The starting design was an 85-residue minibinder that laid a three-stranded sheet and its second helix against TrmB, a sugar-specific transcriptional regulator from Halobacteria.

Target sequence: MLAGTPTVVEIVDTLLDLPARRESDESELAELAGVSRRSAQSHTETLVRAGVLTEVPGTTPQRYRVDEDSEVVEHLWELDAAVARSGPTRD

Starting binder sequence: MSELERKVEKALRERFPGVEIKATEYPLKEGRFEIVVTARTRDKNGNLKEFEFALRYFQSSPNVPESIFREKIKRGKSIIKRRLQ

Structure prediction before any mutation:
Amino acid sequence: MLAGTPTVVEIVDTLLDLPARRESDESELAELAGVSRRSAQSHTETLVRAGVLTEVPGTTPQRYRVDEDSEVVEHLWELDAAVARSGPTRD
Amino acid sequence: MSELERKVEKALRERFPGVEIKATEYPLKEGRFEIVVTARTRDKNGNLKEFEFALRYFQSSPNVPESIFREKIKRGKSIIKRRLQ
Repeated sequence: MLAGTPTVVEIVDTLLDLPARRESDESELAELAGVSRRSAQSHTETLVRAGVLTEVPGTTPQRYRVDEDSEVVEHLWELDAAVARSGPTRD
Repeated sequence: MSELERKVEKALRERFPGVEIKATEYPLKEGRFEIVVTARTRDKNGNLKEFEFALRYFQSSPNVPESIFREKIKRGKSIIKRRLQ
């Protein structure tokens, strides 16, 4: 779970809503998530190592996309879907 | 255009009638897919504002259960509302 770290949570929440094909540099990610550019920069490396983002080769400035091939992203998307379904007040 | 694309556009246009909505289905791996929504509107000065997001589905289109459809539309409405603020 990513709860308890507001900046990382805001970034991941933003990433989960981006089209899988969307390529973004750090400035665009910061703007989309509503965080400072320095904050986006500091978390981007962690998110690449964690398998949430992947680097788009040959781009300057470096662009990133959601790593749709990683198990981490698959589980994040499935978790997001499960939370939507598991509303305990179905009736 | 698929039936799901049409349903998403209709639901979002109904909530945001001043916003131009386009929904396009794209495949993901292993039979999953996403609906990419592009929203366009104009501010008070006539300047174009455009943004996009994805609603993800883990079922084969077009047989999305109504409860899942409603939850994804609720998510889409929340996203658009936040971006229009």

The binder's sheet met a target loop running from L18 to R22, with the backbone of binder A54 hydrogen-bonded to that of target D17. Binder R56 and F58 rested on W77 in a target helix, while the binder's second helix reached target D13, D17, A84 and R85. All structures here were computed, as was every judgment of whether binding rose, fell or held steady. Each trial mutated the best design so far, called the parent sequence.

The first trial was R82S, in the binder's second helix, where the arginine only grazed target D13 and D17. The variant matched the parent in silico and was set aside. Serine made no lasting contact, and binder A54 and F58 lost their packing on target P19 and E78, respectively. The arginine apparently contributed little in this pose.

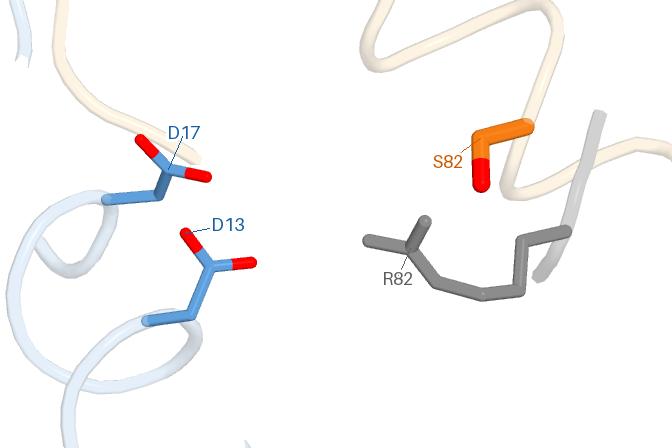
R82S near target D13 and D17, with the old side chain in gray, the new one in orange and target residues in blue. These views use one predicted model apiece and draw its polar contacts as dashes; the text goes by what most predictions agree on, which may be fewer bonds.

Trial 2 combined Y26E, in the first strand, with P62E, in a loop. The tyrosine had packed against target R21, while the proline had no regular partner. In silico, the pair outperformed the starting design and became the parent sequence. E26 kept the packing and added a salt bridge to R21, whereas E62 stayed clear of the target. Binder Y57 also met target E78 as F58 left W77 and E78. The new charge pair was a plausible cause, though neither mutation was tested alone.

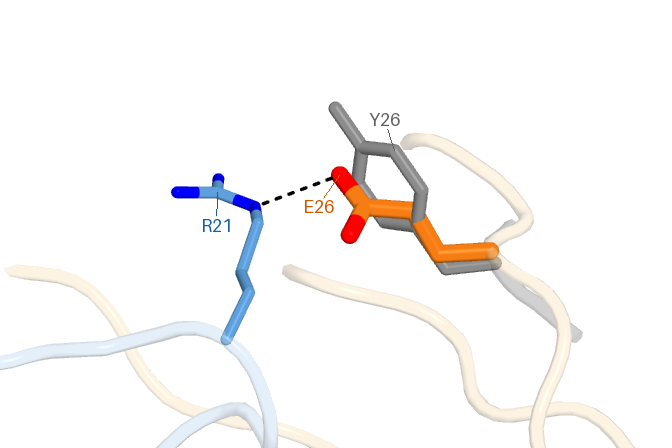
Y26E beside target R21.

In trial 3, A54K replaced the third-strand alanine that paired with target D17 and packed on P19. It underperformed by a wide margin in silico. Lysine kept those contacts and added others with target L18, but the pose shifted and binder R56 lost its hydrogen bond to the L18 backbone. A long side chain probably could not fit here without displacing its neighbors.

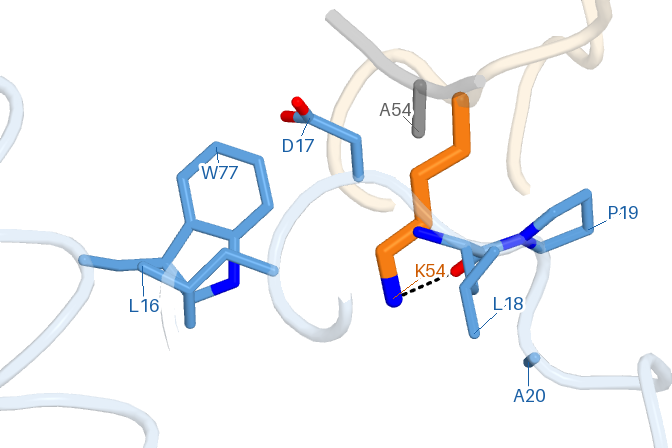
A54K among target residues L16 to A20 and W77.

Trial 4, K29E, reversed the charge of a first-strand lysine that lay against target E68. The result underperformed the parent in silico. The glutamate sat close to target E68 and D69, so repulsion from this acidic patch was the likely cost.

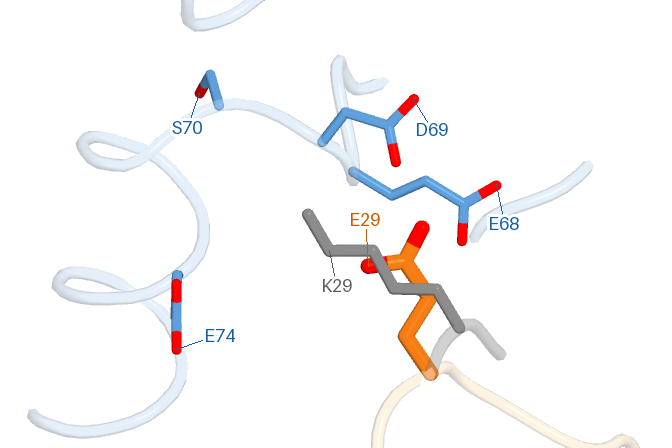
K29E near target E68, D69 and E74.

Trial 5 paired E26N with K74F. Binder E26 had formed the salt bridge to target R21, and binder K74, in the second helix, had only brushed target P88. Computed performance was essentially unchanged, and the parent was kept. Asparagine hydrogen-bonded to R21, while phenylalanine remained peripheral. A neutral polar partner may therefore have sufficed for R21, although the second mutation clouded the comparison.

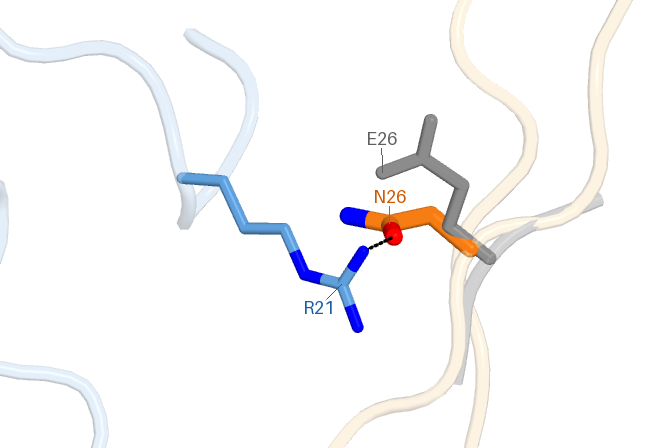
E26N beside target R21.

R32H, in trial 6, changed a second-strand arginine that formed a salt bridge with target E74. This variant ran level with the parent in silico and was not retained. Histidine found no stable partner, while binder F58 regained target W77 and Y57 left E78. The salt bridge seemed to be dispensable.

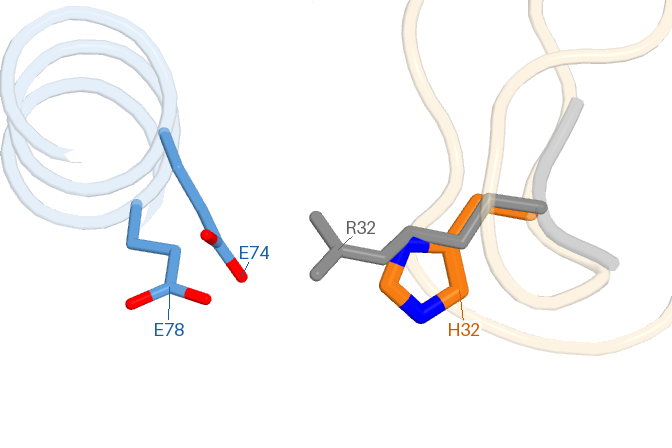
R32H near target E74 and E78.

Trial 7 introduced E34K and K72W. In the second strand, E34 had hydrogen-bonded to the backbone of target A20; in the second helix, K72 had scarcely reached target A81. The pair severely underperformed in silico, and no reliable binding pose emerged. Lysine cannot accept a hydrogen bond from a backbone amide as glutamate can, which may explain the loss, but the bulky tryptophan could have contributed.

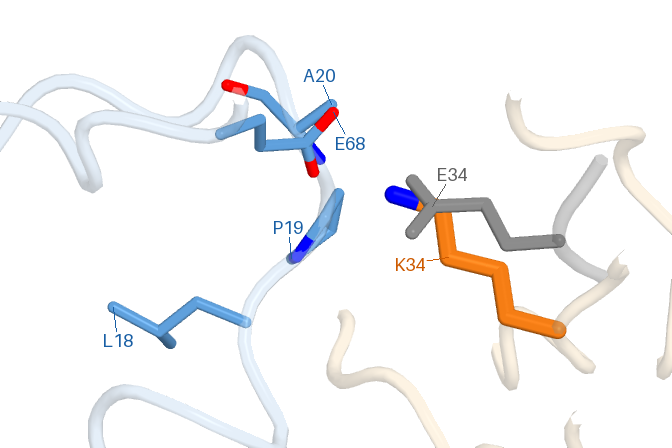
E34K with target L18, P19, A20 and E68.

In trial 8, R75E reversed a charge in the second helix that had formed salt bridges with target D13, D17 and D80. The variant performed comparably in silico, so the parent stood. Glutamate now lay near the like charges of D17 and D80, and the contacts did not explain why this was tolerated.

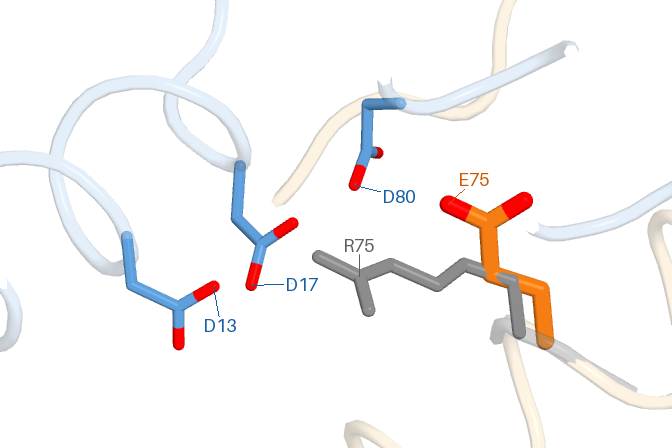
R75E facing target D13, D17 and D80.

Trial 9 made the mutation R32L, again replacing the arginine paired with target E74. It greatly outperformed the parent in silico and became the new parent sequence. Leucine packed on target W77, and the pose shifted: binder L28 settled against target A20 and W77, and the backbone of binder P27 hydrogen-bonded to target R21. Binder E26 gave up its salt bridge and packing with R21. Since histidine had also removed the charge pair at position 32 without benefit, the gain probably came from the new nonpolar cluster around W77.

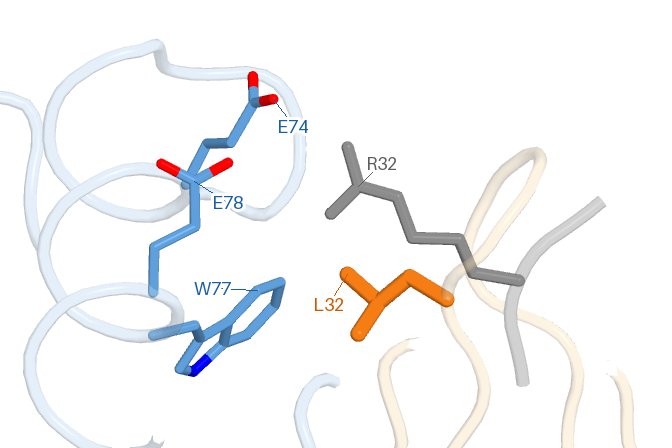
R32L with target E74, W77 and E78.

Trial 10 combined E34D with R75M. Binder E34 had packed on target P19 and bonded to the A20 backbone, while R75 had paired with target D17 and D80. In silico, this combination underperformed. Aspartate preserved the hydrogen bond but lost the packing, and methionine hardly reached either target aspartate. Binder A54, E71 and I79 also lost packing contacts. The earlier tolerance of R75E pointed toward the shortened side chain at position 34, but that result came from a different parent and could not settle the matter.

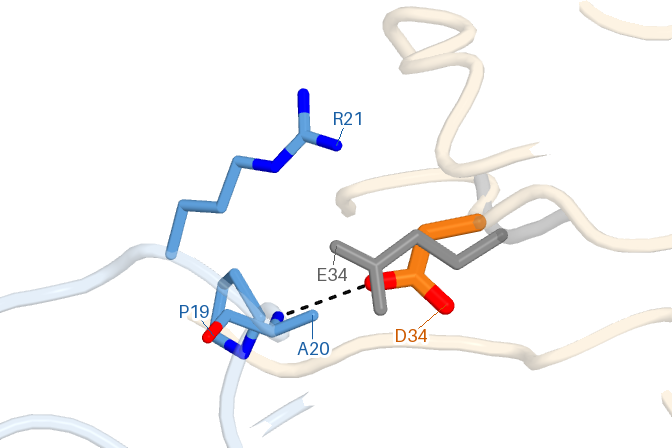
E34D beside target P19, A20 and R21.

Trial 11 tested K29P, at a lysine that now formed a salt bridge with target E74. The mutant underperformed its parent in silico. Proline packed on target E68, but binder P27 lost its bond to target R21 and L28 left A20. Proline may have distorted the strand, and, like glutamate before it, it offered no positive charge to an acidic neighborhood.

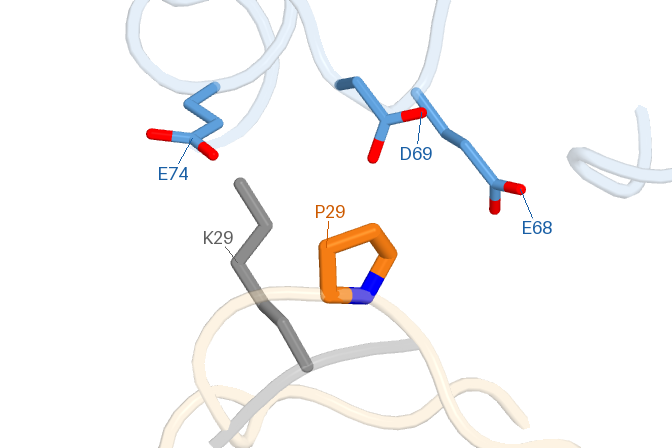
K29P near target E68, D69 and E74.

In trial 12, L28F enlarged the first-strand residue that lay against target A20 and W77. A large drop followed, with the variant underperforming in silico. Phenylalanine touched W77 but not A20, binder L32 lost W77, and the bond from binder P27 to target R21 disappeared. New salt bridges from binder E26 and E52 to target R21, and from R75 to D13, did not compensate. The ring was probably too bulky for the cluster.

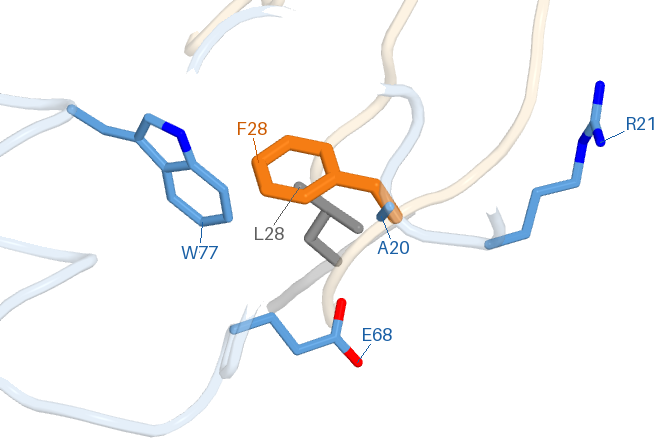
L28F with target A20, R21, E68 and W77.

Trial 13 joined E26Y to E71I. Binder E26 now made only glancing contact with target R21, while E71, in the second helix, packed on target A84 and R85. Together the mutations underperformed in silico. Tyrosine packed on and hydrogen-bonded to R21, but the bond from binder P27 to R21 was lost, and isoleucine kept only A84. Either change could have been responsible.

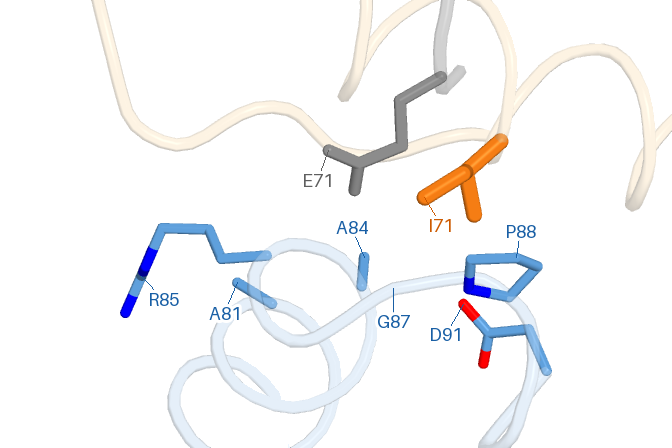
E71I near target A81, A84 and R85.

Trial 14, E34L, put a nonpolar side chain in place of the glutamate that contacted target P19 and the A20 backbone. It underperformed drastically in silico, and the binder could not be placed with confidence. Leucine is of similar size but cannot hydrogen-bond through its side chain, suggesting that the site needed a polar tip.

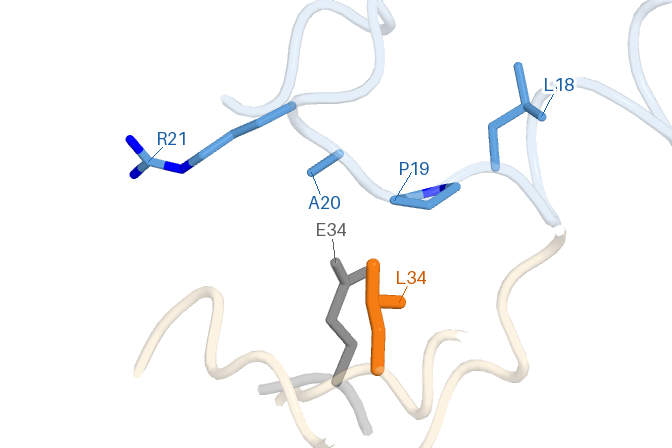
E34L with target L18, P19, A20 and R21.

In trial 15, E34A trimmed the same glutamate, the partner of target P19 and A20, to a methyl group. Alanine also underperformed heavily in silico. It made no sustained contact, and binder P27, L28 and A54 lost their contacts with target R21, A20 and P19, respectively, although E26 regained its salt bridge. The glutamate thus appeared to hold the target loop in place for its neighbors.

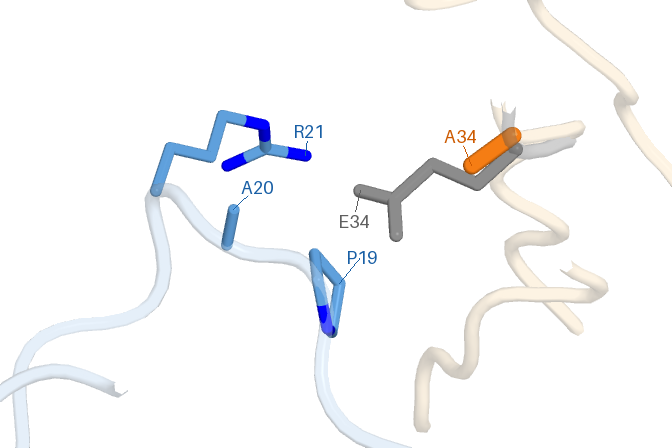
E34A beside target P19, A20 and R21.

Trial 16 combined E34I with E71N, replacing the glutamate at target P19 and A20 and the one at target A84 and R85. In silico, the double mutant underperformed sharply and yielded no dependable pose. The single mutations at position 34 suggested that losing its hydrogen bond was enough to account for this, leaving the effect of E71N unknown.

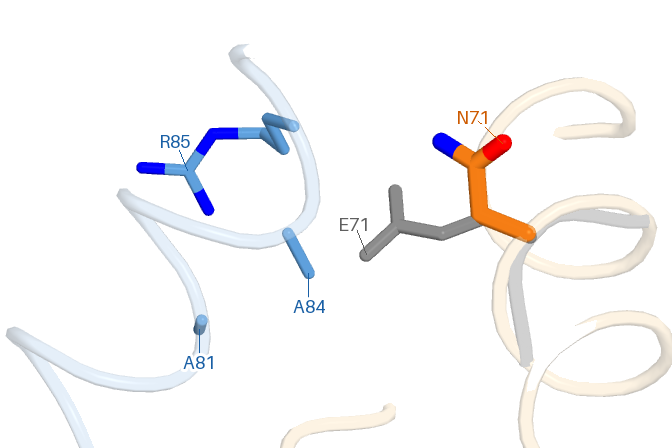
E71N, overlaid on the parent's pose, near target A81, A84 and R85.

Trial 17 tested R56K in the third strand, where arginine hydrogen-bonded to the backbones of target L16 and L18 and packed on W77. Conservative as it was, the mutation underperformed in silico. Lysine kept all those partners, while binder R82 lost a salt bridge to target D17 and R75 gained one to D13. The contacts gave no clear explanation, though arginine's flat guanidinium group may have suited the backbone carbonyls and tryptophan ring better.

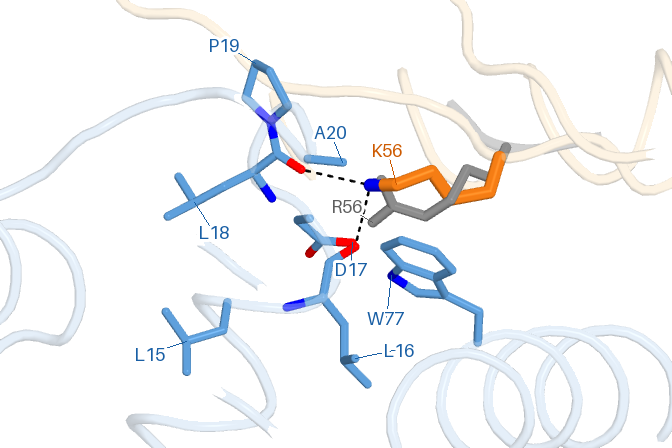
R56K among target residues L15 to A20 and W77.

The best design overall was the one from trial 9, carrying Y26E, R32L and P62E. It far outperformed the starting design in silico, and its interface was predicted with confidence.

Final binder sequence: MSELERKVEKALRERFPGVEIKATEEPLKEGLFEIVVTARTRDKNGNLKEFEFALRYFQSSENVPESIFREKIKRGKSIIKRRLQ

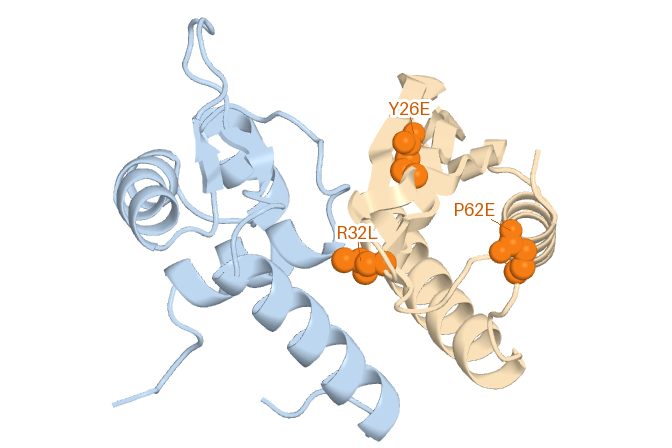
The final complex, with the target in pale blue, the binder in pale orange and the side chains of Y26E, R32L and P62E as orange spheres.

For this target, the predictions favored a binder that gripped the stretch from L16 to R21 and covered W77. The grip called for glutamate at binder position 34, long enough to pack on P19 while bonding to the A20 backbone, a small residue at 54, and arginine at 56. Binder V36 and E52 also rested on P19, and F58 on W77, though none was varied. Around W77, leucines at binder positions 28 and 32 were preferred, with lysine at 29 facing the target's acidic residues.

Salt bridges were a less reliable guide: binder positions 32, 75 and 82 each tolerated losing an arginine in the earlier poses. The changes to avoid, by these predictions, were larger side chains at 28 or 54, glutamate or proline at 29, lysine at 56, and any nonpolar replacement of the glutamate at 34.